Nanobody design against Neochlamydia UPF0235 protein NCS13_1_0901

The target was UPF0235 protein NCS13_1_0901, from an unclassified Neochlamydia.

Target sequence: MFKSNLAPIYLPIKVVLKAKKSEIAGWENDRLRIRLSAIPEKGLANDELLRLLSITLGIPKTSLQIVQGKTARLKIVRIEGLSPQTLHHILLSK

Starting nanobody (numbered sequentially along the chain): EVQLLESGGGLVQPGGSLRLSCAASGFTFSSYAMSWVRQAPGKGPEWVSGIMSKGDNAYYADSVKGRFTISRDNSKNTLYLQMNSLRAEDTAVYYCARMLGFFSPDSADYRGQGTLVTVSS

The predicted pose of the binder on its target:
């Protein structure tokens, strides 16, 4: 069994801050739109983003890393330990 | 019907350069993120690089970062890969791939027939 051989997935995200609640808001072309209730201070938005994704995807927060756009609304999150088929299934159910 | 046609492969010496092209048709090219995926003889597919639908962001595997540049021309429905400082380890069939919202070697819904790049002394 080759669970350690799963390739990382790079998920493009567009973040909207100061939302009433944190939620996945659907796809805009090739980016996943995510609303966050966090204020734009000291990495609070980034932490809330990773927490929301961890809960939504059912994987540890340590399997998630923002690899581009740490200070920008357009971000890429690297996801380890999840198949593309599973990711697709979870995100389409939203 | 979606069609992706790669070209520009060939034989090149280590340290050399090649530019790959991918002509896309049968879909709205400017609406999709695209990738290059390569497969070396006897190995599984490896994601090389990806670019967002508008061309505003590009991403690279660690093994090619700093040497390869992905680009696209949405007015010509064409995806490109500029490969510099080529190494023997870059020898593979290179595939143009249309992505479904995220990048991974297994997440493309269409890919072309590929173009062979051989890096050899």
């Amino acid at each position: 069994m080759f669970k350690s051989n799963l390739a990382p997935i790079y998920l493009p995200i567009k973040v909207v801050l100061k939302a009433k609640k944190s939620e996945i808001a659907g796809w805009e072309n090739d980016r996943l739109r995510i609303r966050l209730s966090a204020i734009p201070e000291k990495g609070l938005a980034n932490d809330e983003l990773l927490r929301l994704l961890s809960i939504t995807l059912g994987i540890p927060k340590t399997s998630l890393q923002i690899v581009q756009g740490k200070t920008a609304r357009l971000k890429i999150v690297r996801i380890e330990g999840l198949s593309p088929q599973t990711l697709h299934h979870i995100l389409l159910s939203k | 019907e979606v069609q992706l046609l790669e070209s520009g492969g060939g034989l090149v010496q280590p340290g050399g350069s090649l530019r790959l092209s991918c002509a896309a048709s049968g879909f709205t090219f400017s609406s999709y993120a695209m990738s290059w995926v390569r497969q070396a003889p006897g190995k599984g597919p490896e994601w090389v690089s990806g670019i967002m639908s508008k061309g505003d962001n590009a991403y690279y595997a660690d093994s090619v970062k700093g040497r390869f540049t992905i680009s696209r021309d949405n007015s010509k429905n064409t995806l490109y890969l500029q490969m510099n400082s080529l190494r023997a380890e870059d020898t593979a069939v290179y595939y143009c791939a249309r992505m479904l919202g995220f990048f991974s070697p297994d997440s493309a819904d269409y890919r072309g027939q590929g173009t062979l790049v051989t890096v050899s002394s």

Every structure and binding outcome below is a prediction, with no laboratory measurement behind it.

Step 1. The starting nanobody, as the current lead, received Ser53Lys in CDR2 and Phe103Asn in CDR3. Ser53 had hydrogen-bonded to target Asp30 through both backbone and side chain, while Phe103 lay against target Tyr10 and shared a backbone hydrogen bond with it. The pair was strongly disfavored by the calculation. No reliable binding pose emerged, and the effects of the two mutations could not be separated.

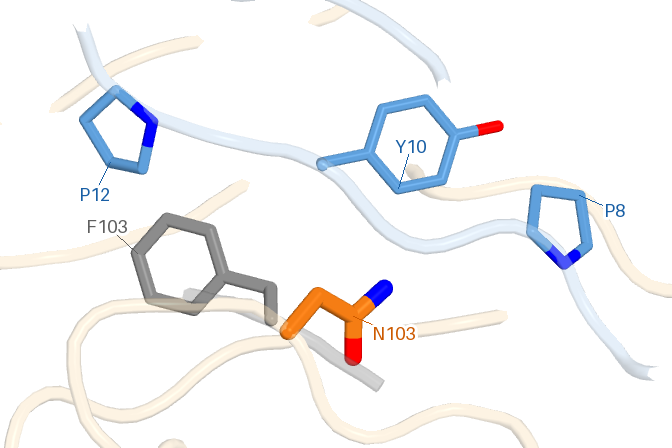
Phe103Asn near target Pro8, Tyr10 and Pro12, with the old side chain gray, the new one orange and target residues blue. Each close-up shows one of several predicted models, with close polar atoms joined by dashes; the text counts only contacts that most of the models share.

Step 2. Met52Gly and Asn57Asp both altered CDR2, where Met52 had rested on target Pro12, Asp30 and Arg31, and Asn57 had hydrogen-bonded to that arginine. The calculation disfavored this variant and could not place it with confidence. Glycine may have left a gap where methionine had been, though the new charge could also have mattered.

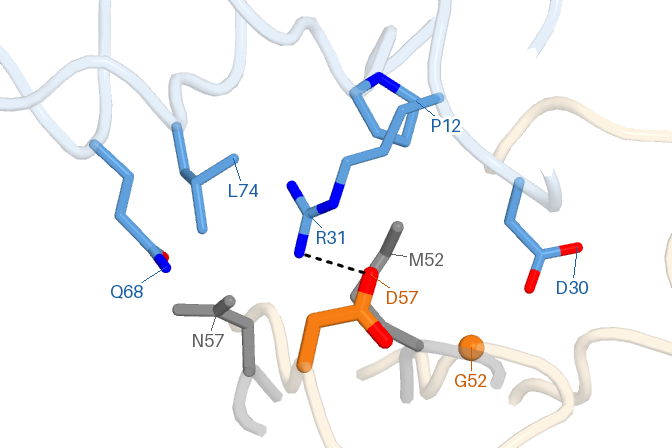
Met52Gly and Asn57Asp among target Pro12, Asp30, Arg31, Gln68 and Leu74.

Step 3. Asp56Glu in CDR2 came with Ser104Met and Asp106Gly in CDR3. Asp56 had formed a salt bridge with target Arg31, Ser104 had contacted target Ile9, and Asp106 had grazed target Pro84. Together the mutations were heavily disfavored. Without a dependable pose, there were no contacts to explain why.

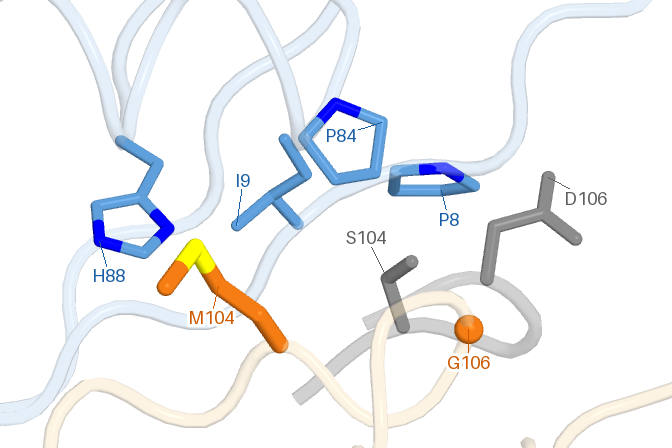
Ser104Met and Asp106Gly laid onto the earlier design's pose, near target Pro8, Ile9, Pro84 and His88.

Step 4. Ser104Gly removed the small CDR3 side chain that had leaned on target Ile9. It was favored by the calculation, and the variant became the current lead. Gly104 only brushed target Pro8, so added contact was an unlikely explanation. Glycine allows backbone angles that other residues resist, and it may have let the loop settle more comfortably beside the target strand.

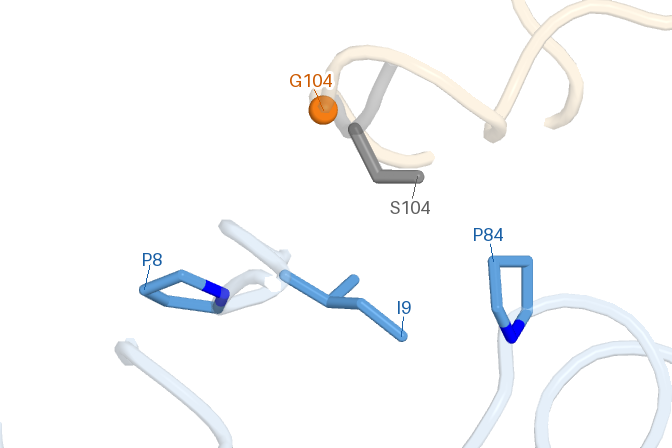
Ser104Gly beside target Pro8, Ile9 and Pro84.

Step 5. Ser53Arg put a long, positive side chain in place of the CDR2 serine that hydrogen-bonded to target Asp30. The calculation was essentially indifferent, and the current lead was kept. Arg53 retained the backbone hydrogen bond, made a salt bridge with Asp30 and reached target Asn29, while framework Trp47 gained contact with target Tyr10. The salt bridge may merely have repaid the lost serine bond and the cost of ordering a flexible side chain.

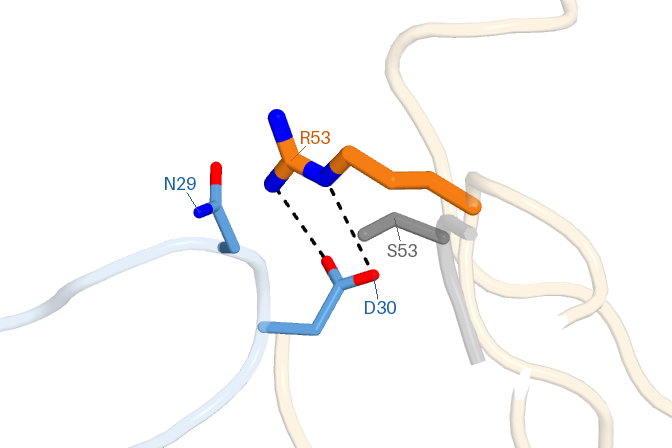
Ser53Arg with target Asn29 and Asp30.

Step 6. Asp56Gly in CDR2 was combined with Gly101Leu and the reversion Gly104Ser in CDR3. The old residues had only light contacts: Asp56 with target Arg31, Gly101 with target Leu11, Pro12, Trp27 and Asp30, and Gly104 with target Pro8. This combination was disfavored. Gly56 had no lasting contact, Leu101 met target Trp27 and His88, Ser104 returned to target Ile9, and binder Trp47 met target Tyr10. Undoing the favored glycine at 104 plausibly contributed to the loss.

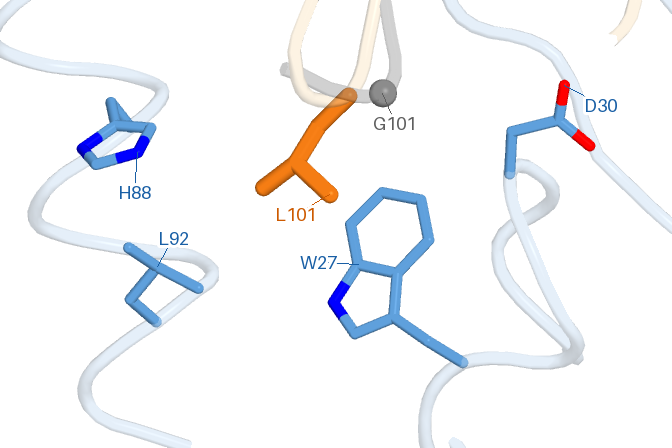
Gly101Leu near target Trp27, Asp30, His88 and Leu92.

Step 7. Met52Leu was paired with Gly101Leu. Met52 had covered target Pro12, Asp30 and Arg31, and Gly101 had skimmed the surface around target Trp27. Neither favored nor disfavored, the pair was set aside. Leu52 kept the contacts with Asp30 and Arg31, and Leu101 reached target Trp27, His88, Leu91 and Leu92. Binder Trp47 and Phe103 also picked up target Tyr10 and Ile76, respectively. The contacts did not explain why so much extra packing brought no predicted gain.

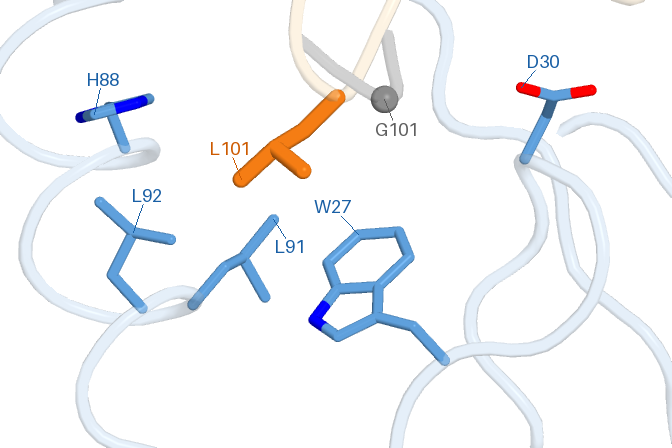
Gly101Leu among target Trp27, Asp30, His88, Leu91 and Leu92.

Step 8. Ser107Tyr introduced an aromatic ring at a CDR3 position that had lightly touched target Ile9 and Pro84. The calculation strongly disfavored it and found no trustworthy pose. The ring may have been too large for the space, since a faint contact need not mean there is room to grow.

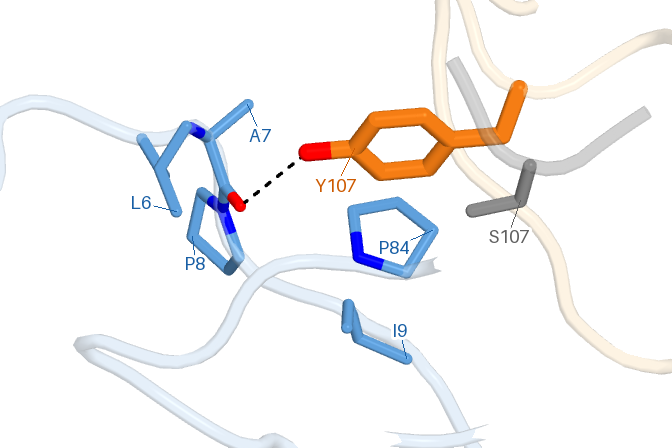
Ser107Tyr near target Leu6, Ala7, Pro8, Ile9 and Pro84.

Step 9. Ala33Ile in CDR1 accompanied Met52Leu in CDR2. Both old residues had sat against target Asp30, with Met52 extending to target Pro12 and Arg31. Favored by the calculation, the two mutations joined Gly104 in the current lead. Ile33 and Leu52 each pressed against Asp30, suggesting a closer fit around that target loop. Leu52 had also appeared in the neutral step 7, but with a different partner, so neither mutation could be credited alone.

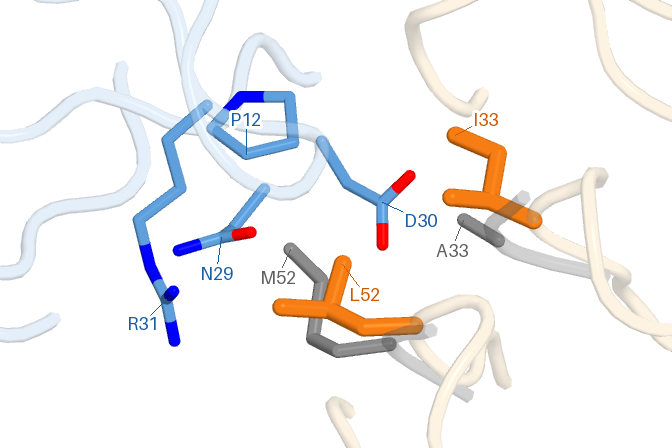
Ala33Ile and Met52Leu beside target Pro12, Asn29, Asp30 and Arg31.

Step 10. Asn57Thr exchanged the CDR2 amide that hydrogen-bonded to target Arg31 for a branched, hydroxyl-bearing side chain. The mutation was disfavored. Thr57 made only glancing contact with Arg31, so the lost hydrogen bond was the likely cost. In these surroundings, the shorter side chain apparently could not replace it.

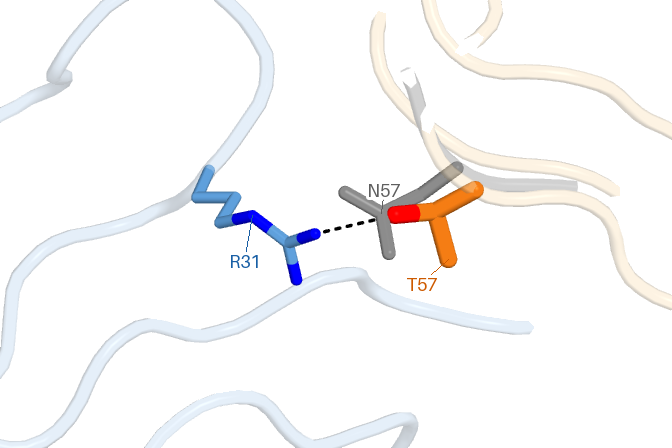
Asn57Thr next to target Arg31.

Step 11. Gly104Trp placed the largest side chain where the binder's glycine had just grazed target Pro8 and Tyr10. The result was sharply disfavored by the calculation, with no convincing pose. Since even serine had fared worse than glycine here, crowding or backbone strain was a reasonable inference.

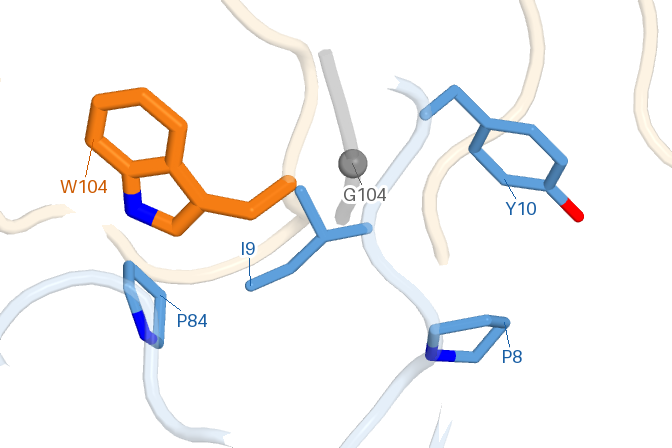
Gly104Trp near target Pro8, Ile9, Tyr10 and Pro84.

Step 12. Ser53Leu and Ser107Asp replaced two binder serines, the first hydrogen-bonded to target Asp30 and the second loosely touching target Ile9 and Pro84. The calculation disfavored the pair by a wide margin. Leu53 kept the backbone bond but lost the side-chain one, and Asp107 lay against Pro84. Binder Leu52 and Phe103 gained packing with target Pro12 and Tyr10, while Asn57 lost its bond to target Arg31. The missing hydrogen bonds and a charge beside a nonpolar ring could both have hurt.

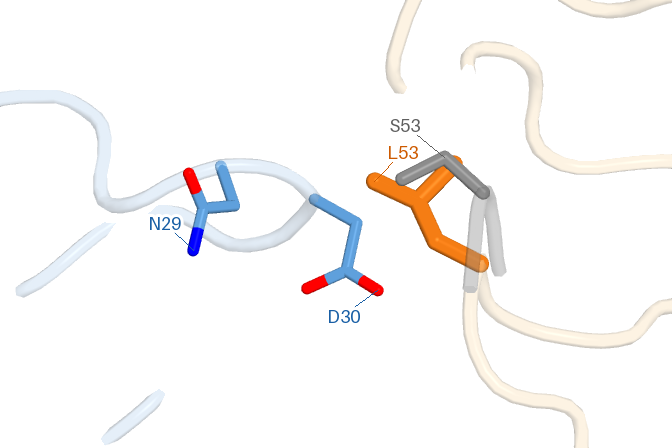
Ser53Leu with target Asn29 and Asp30.

Step 13. Leu52Gly removed the CDR2 side chain resting on target Asp30, and Gly104Ser changed the CDR3 residue that brushed target Pro8 and Tyr10. This variant was strongly disfavored. Gly52 scarcely reached Asp30, and Ser104 again met target Ile9. Binder Phe103 and Asp106 gained contact with target Tyr10 and Pro84, but lost packing at 52 and a less accommodating backbone at 104 may have outweighed that.

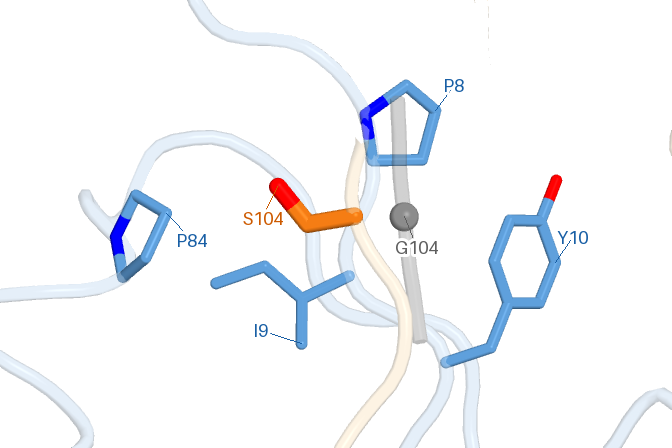
Gly104Ser beside target Pro8, Ile9, Tyr10 and Pro84.

Step 14. Ser107Asn modestly enlarged the CDR3 residue at the fringe of target Ile9 and Pro84. It was disfavored by the calculation. Asn107 settled against Pro84, and binder Leu52 and Phe103 added packing with target Pro12 and Tyr10. Those gains did not explain the outcome, but alongside the tyrosine and aspartate variants, it suggested that this position suited a small residue.

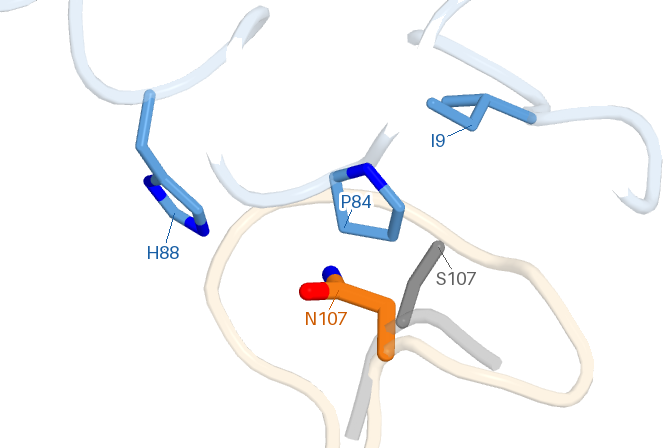
Ser107Asn near target Ile9, Pro84 and His88.

Step 15. Tyr59Trp in CDR2 came with Phe102His and Gly104Met in CDR3. Tyr59 had lain on target Gln68 and Ile76, and Gly104 had skimmed target Pro8 and Tyr10. Phe102 had nestled among target Ile9, Leu11, Pro84, Leu87, His88 and Leu92. The calculation heavily disfavored the set, and the pose shifted. Trp59 kept only Ile76, His102 moved to target Trp27 and Asn29, and Met104 grazed His88. Despite some new packing elsewhere, the binder lost its hydrogen bonds to target Tyr10 and Arg31 and the contact between Pro105 and target Ala7. Polar histidine may have suited the hydrophobic site poorly, although methionine at 104 could also have dislodged the loop.

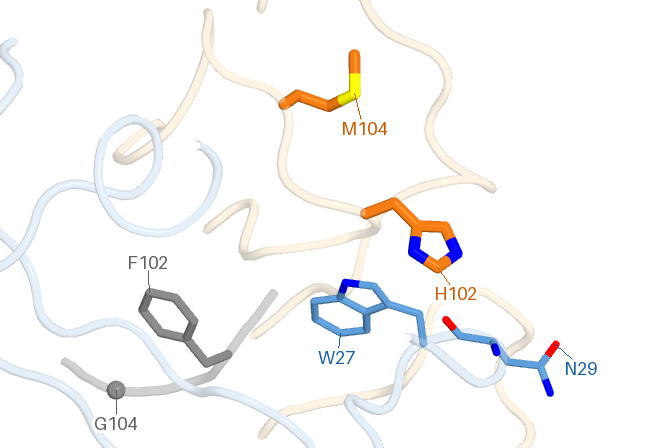
Phe102His and Gly104Met near target Trp27 and Asn29, with the old binder laid onto the new pose.

Step 16. Gly101Leu and Phe102Tyr changed neighbors in CDR3. Gly101 had lightly touched target Pro12, Trp27 and Asp30, while Phe102 occupied the hydrophobic site between the target's strand and helix. The pair was strongly disfavored. Leu101 met Trp27, and Tyr102 stayed in the site and hydrogen-bonded to the backbone of target Pro84, but lost target His88 and Leu92. Accommodating the hydroxyl may have cost more than its bond returned, though tyrosine was not tested alone.

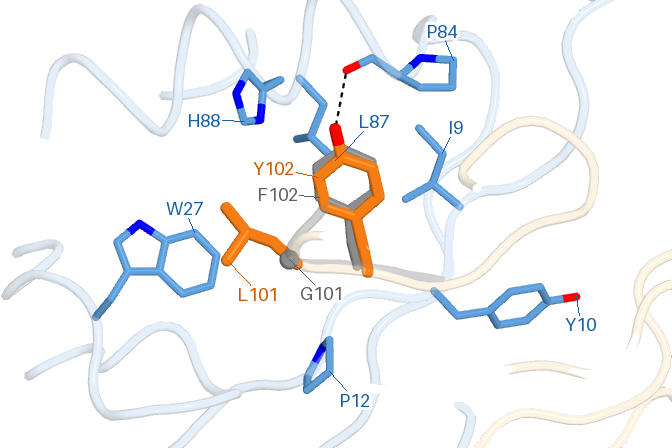
Gly101Leu and Phe102Tyr among target Ile9, Trp27, Pro84, Leu87 and His88.

Step 17. Asn57Tyr in CDR2 was made with Gly101Tyr and Asp106Glu in CDR3. Asn57 had hydrogen-bonded to target Arg31, Gly101 had brushed the area around target Trp27, and Asp106 had rested on target Ala7. The calculation disfavored these mutations severely. Tyr57 lay against Arg31 and target Leu74 without the hydrogen bond, Tyr101 met Trp27 and target His88, and Glu106 just reached target Pro84. Binder Leu52 and Phe103 gained packing, but Tyr59 left target Gln68 and Ile76. The added bulk perhaps displaced more useful interactions.

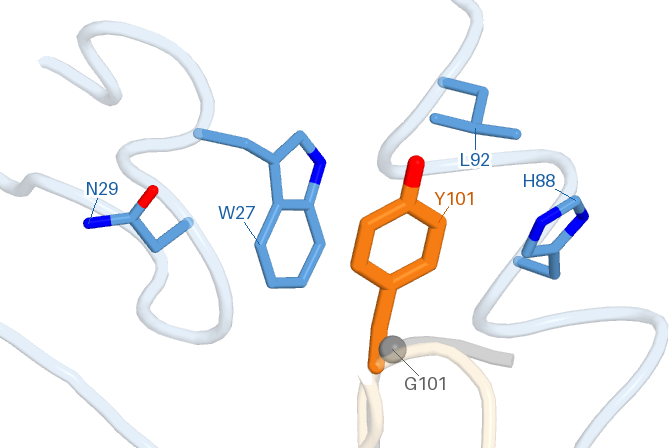
Gly101Tyr near target Trp27, Asn29, His88 and Leu92.

Step 18. Leu52Asp, Asp56Gly and Asn57Thr all fell in CDR2. Leu52 had leaned on target Asp30, Asp56 had grazed target Arg31, and Asn57 had hydrogen-bonded to that arginine. The combination was favored by the calculation and became the current lead. Gly56 had no stable contact and binder Tyr59 lost target Gln68, but Thr57 made the hydrogen bond it had lacked in step 10, perhaps helped by the flexible glycine next door. Asp52 sat against Asp30, where like charges would ordinarily repel, so the contacts did not fully explain the gain.

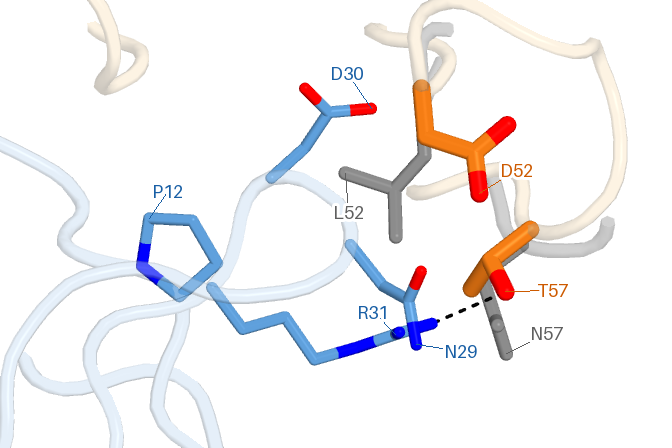
Leu52Asp and Asn57Thr beside target Pro12, Asn29, Asp30 and Arg31.

The design from step 18 was the best overall. It carried Ala33Ile, Met52Asp, Asp56Gly, Asn57Thr and Ser104Gly, was strongly favored over the starting nanobody, and had a confidently predicted interface.

Final sequence: EVQLLESGGGLVQPGGSLRLSCAASGFTFSSYIMSWVRQAPGKGPEWVSGIDSKGGTAYYADSVKGRFTISRDNSKNTLYLQMNSLRAEDTAVYYCARMLGFFGPDSADYRGQGTLVTVSS

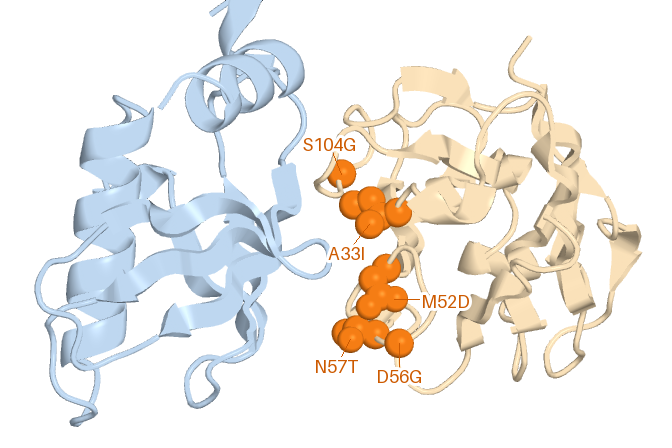
The final complex, with the target pale blue, the binder pale orange and side chains that differ from the start as orange spheres.

In CDR3, the predictions favored keeping the nonpolar ring of Phe102 among target Ile9, Leu11, Pro84, Leu87 and His88, with the backbone of Phe103 bonded to target Tyr10 and with Pro105 and Asp106 against target Ala7. They preferred glycine at binder position 104 and serine at 107, both supported by single mutations.

Around target Asp30 and Arg31, the predictions favored close packing combined with hydrogen bonds. Binder Ile33 and Asp52 lay against Asp30 and Ser53 bonded to it, though arginine served about as well at 53. Position 57 suited a small polar residue able to bond to Arg31, which threonine did only with its accompanying mutations. Binder aromatics completed the interface: Trp47 on target Tyr10, Tyr59 on target Ile76 and bonded to Arg31, and Tyr60 with a backbone hydrogen bond to target Gln68.

The predictions argued against enlarging binder positions 104 and 107 and, less certainly because other mutations came along, against glycine at 52 or a more polar ring at 102. Bulk at 101 added contacts but never appeared in a favored design. Overall, they favored a binder that filled the hydrophobic site, kept its hydrogen bonds to target Tyr10, Asp30 and Arg31, and stayed small at the flanking CDR3 positions.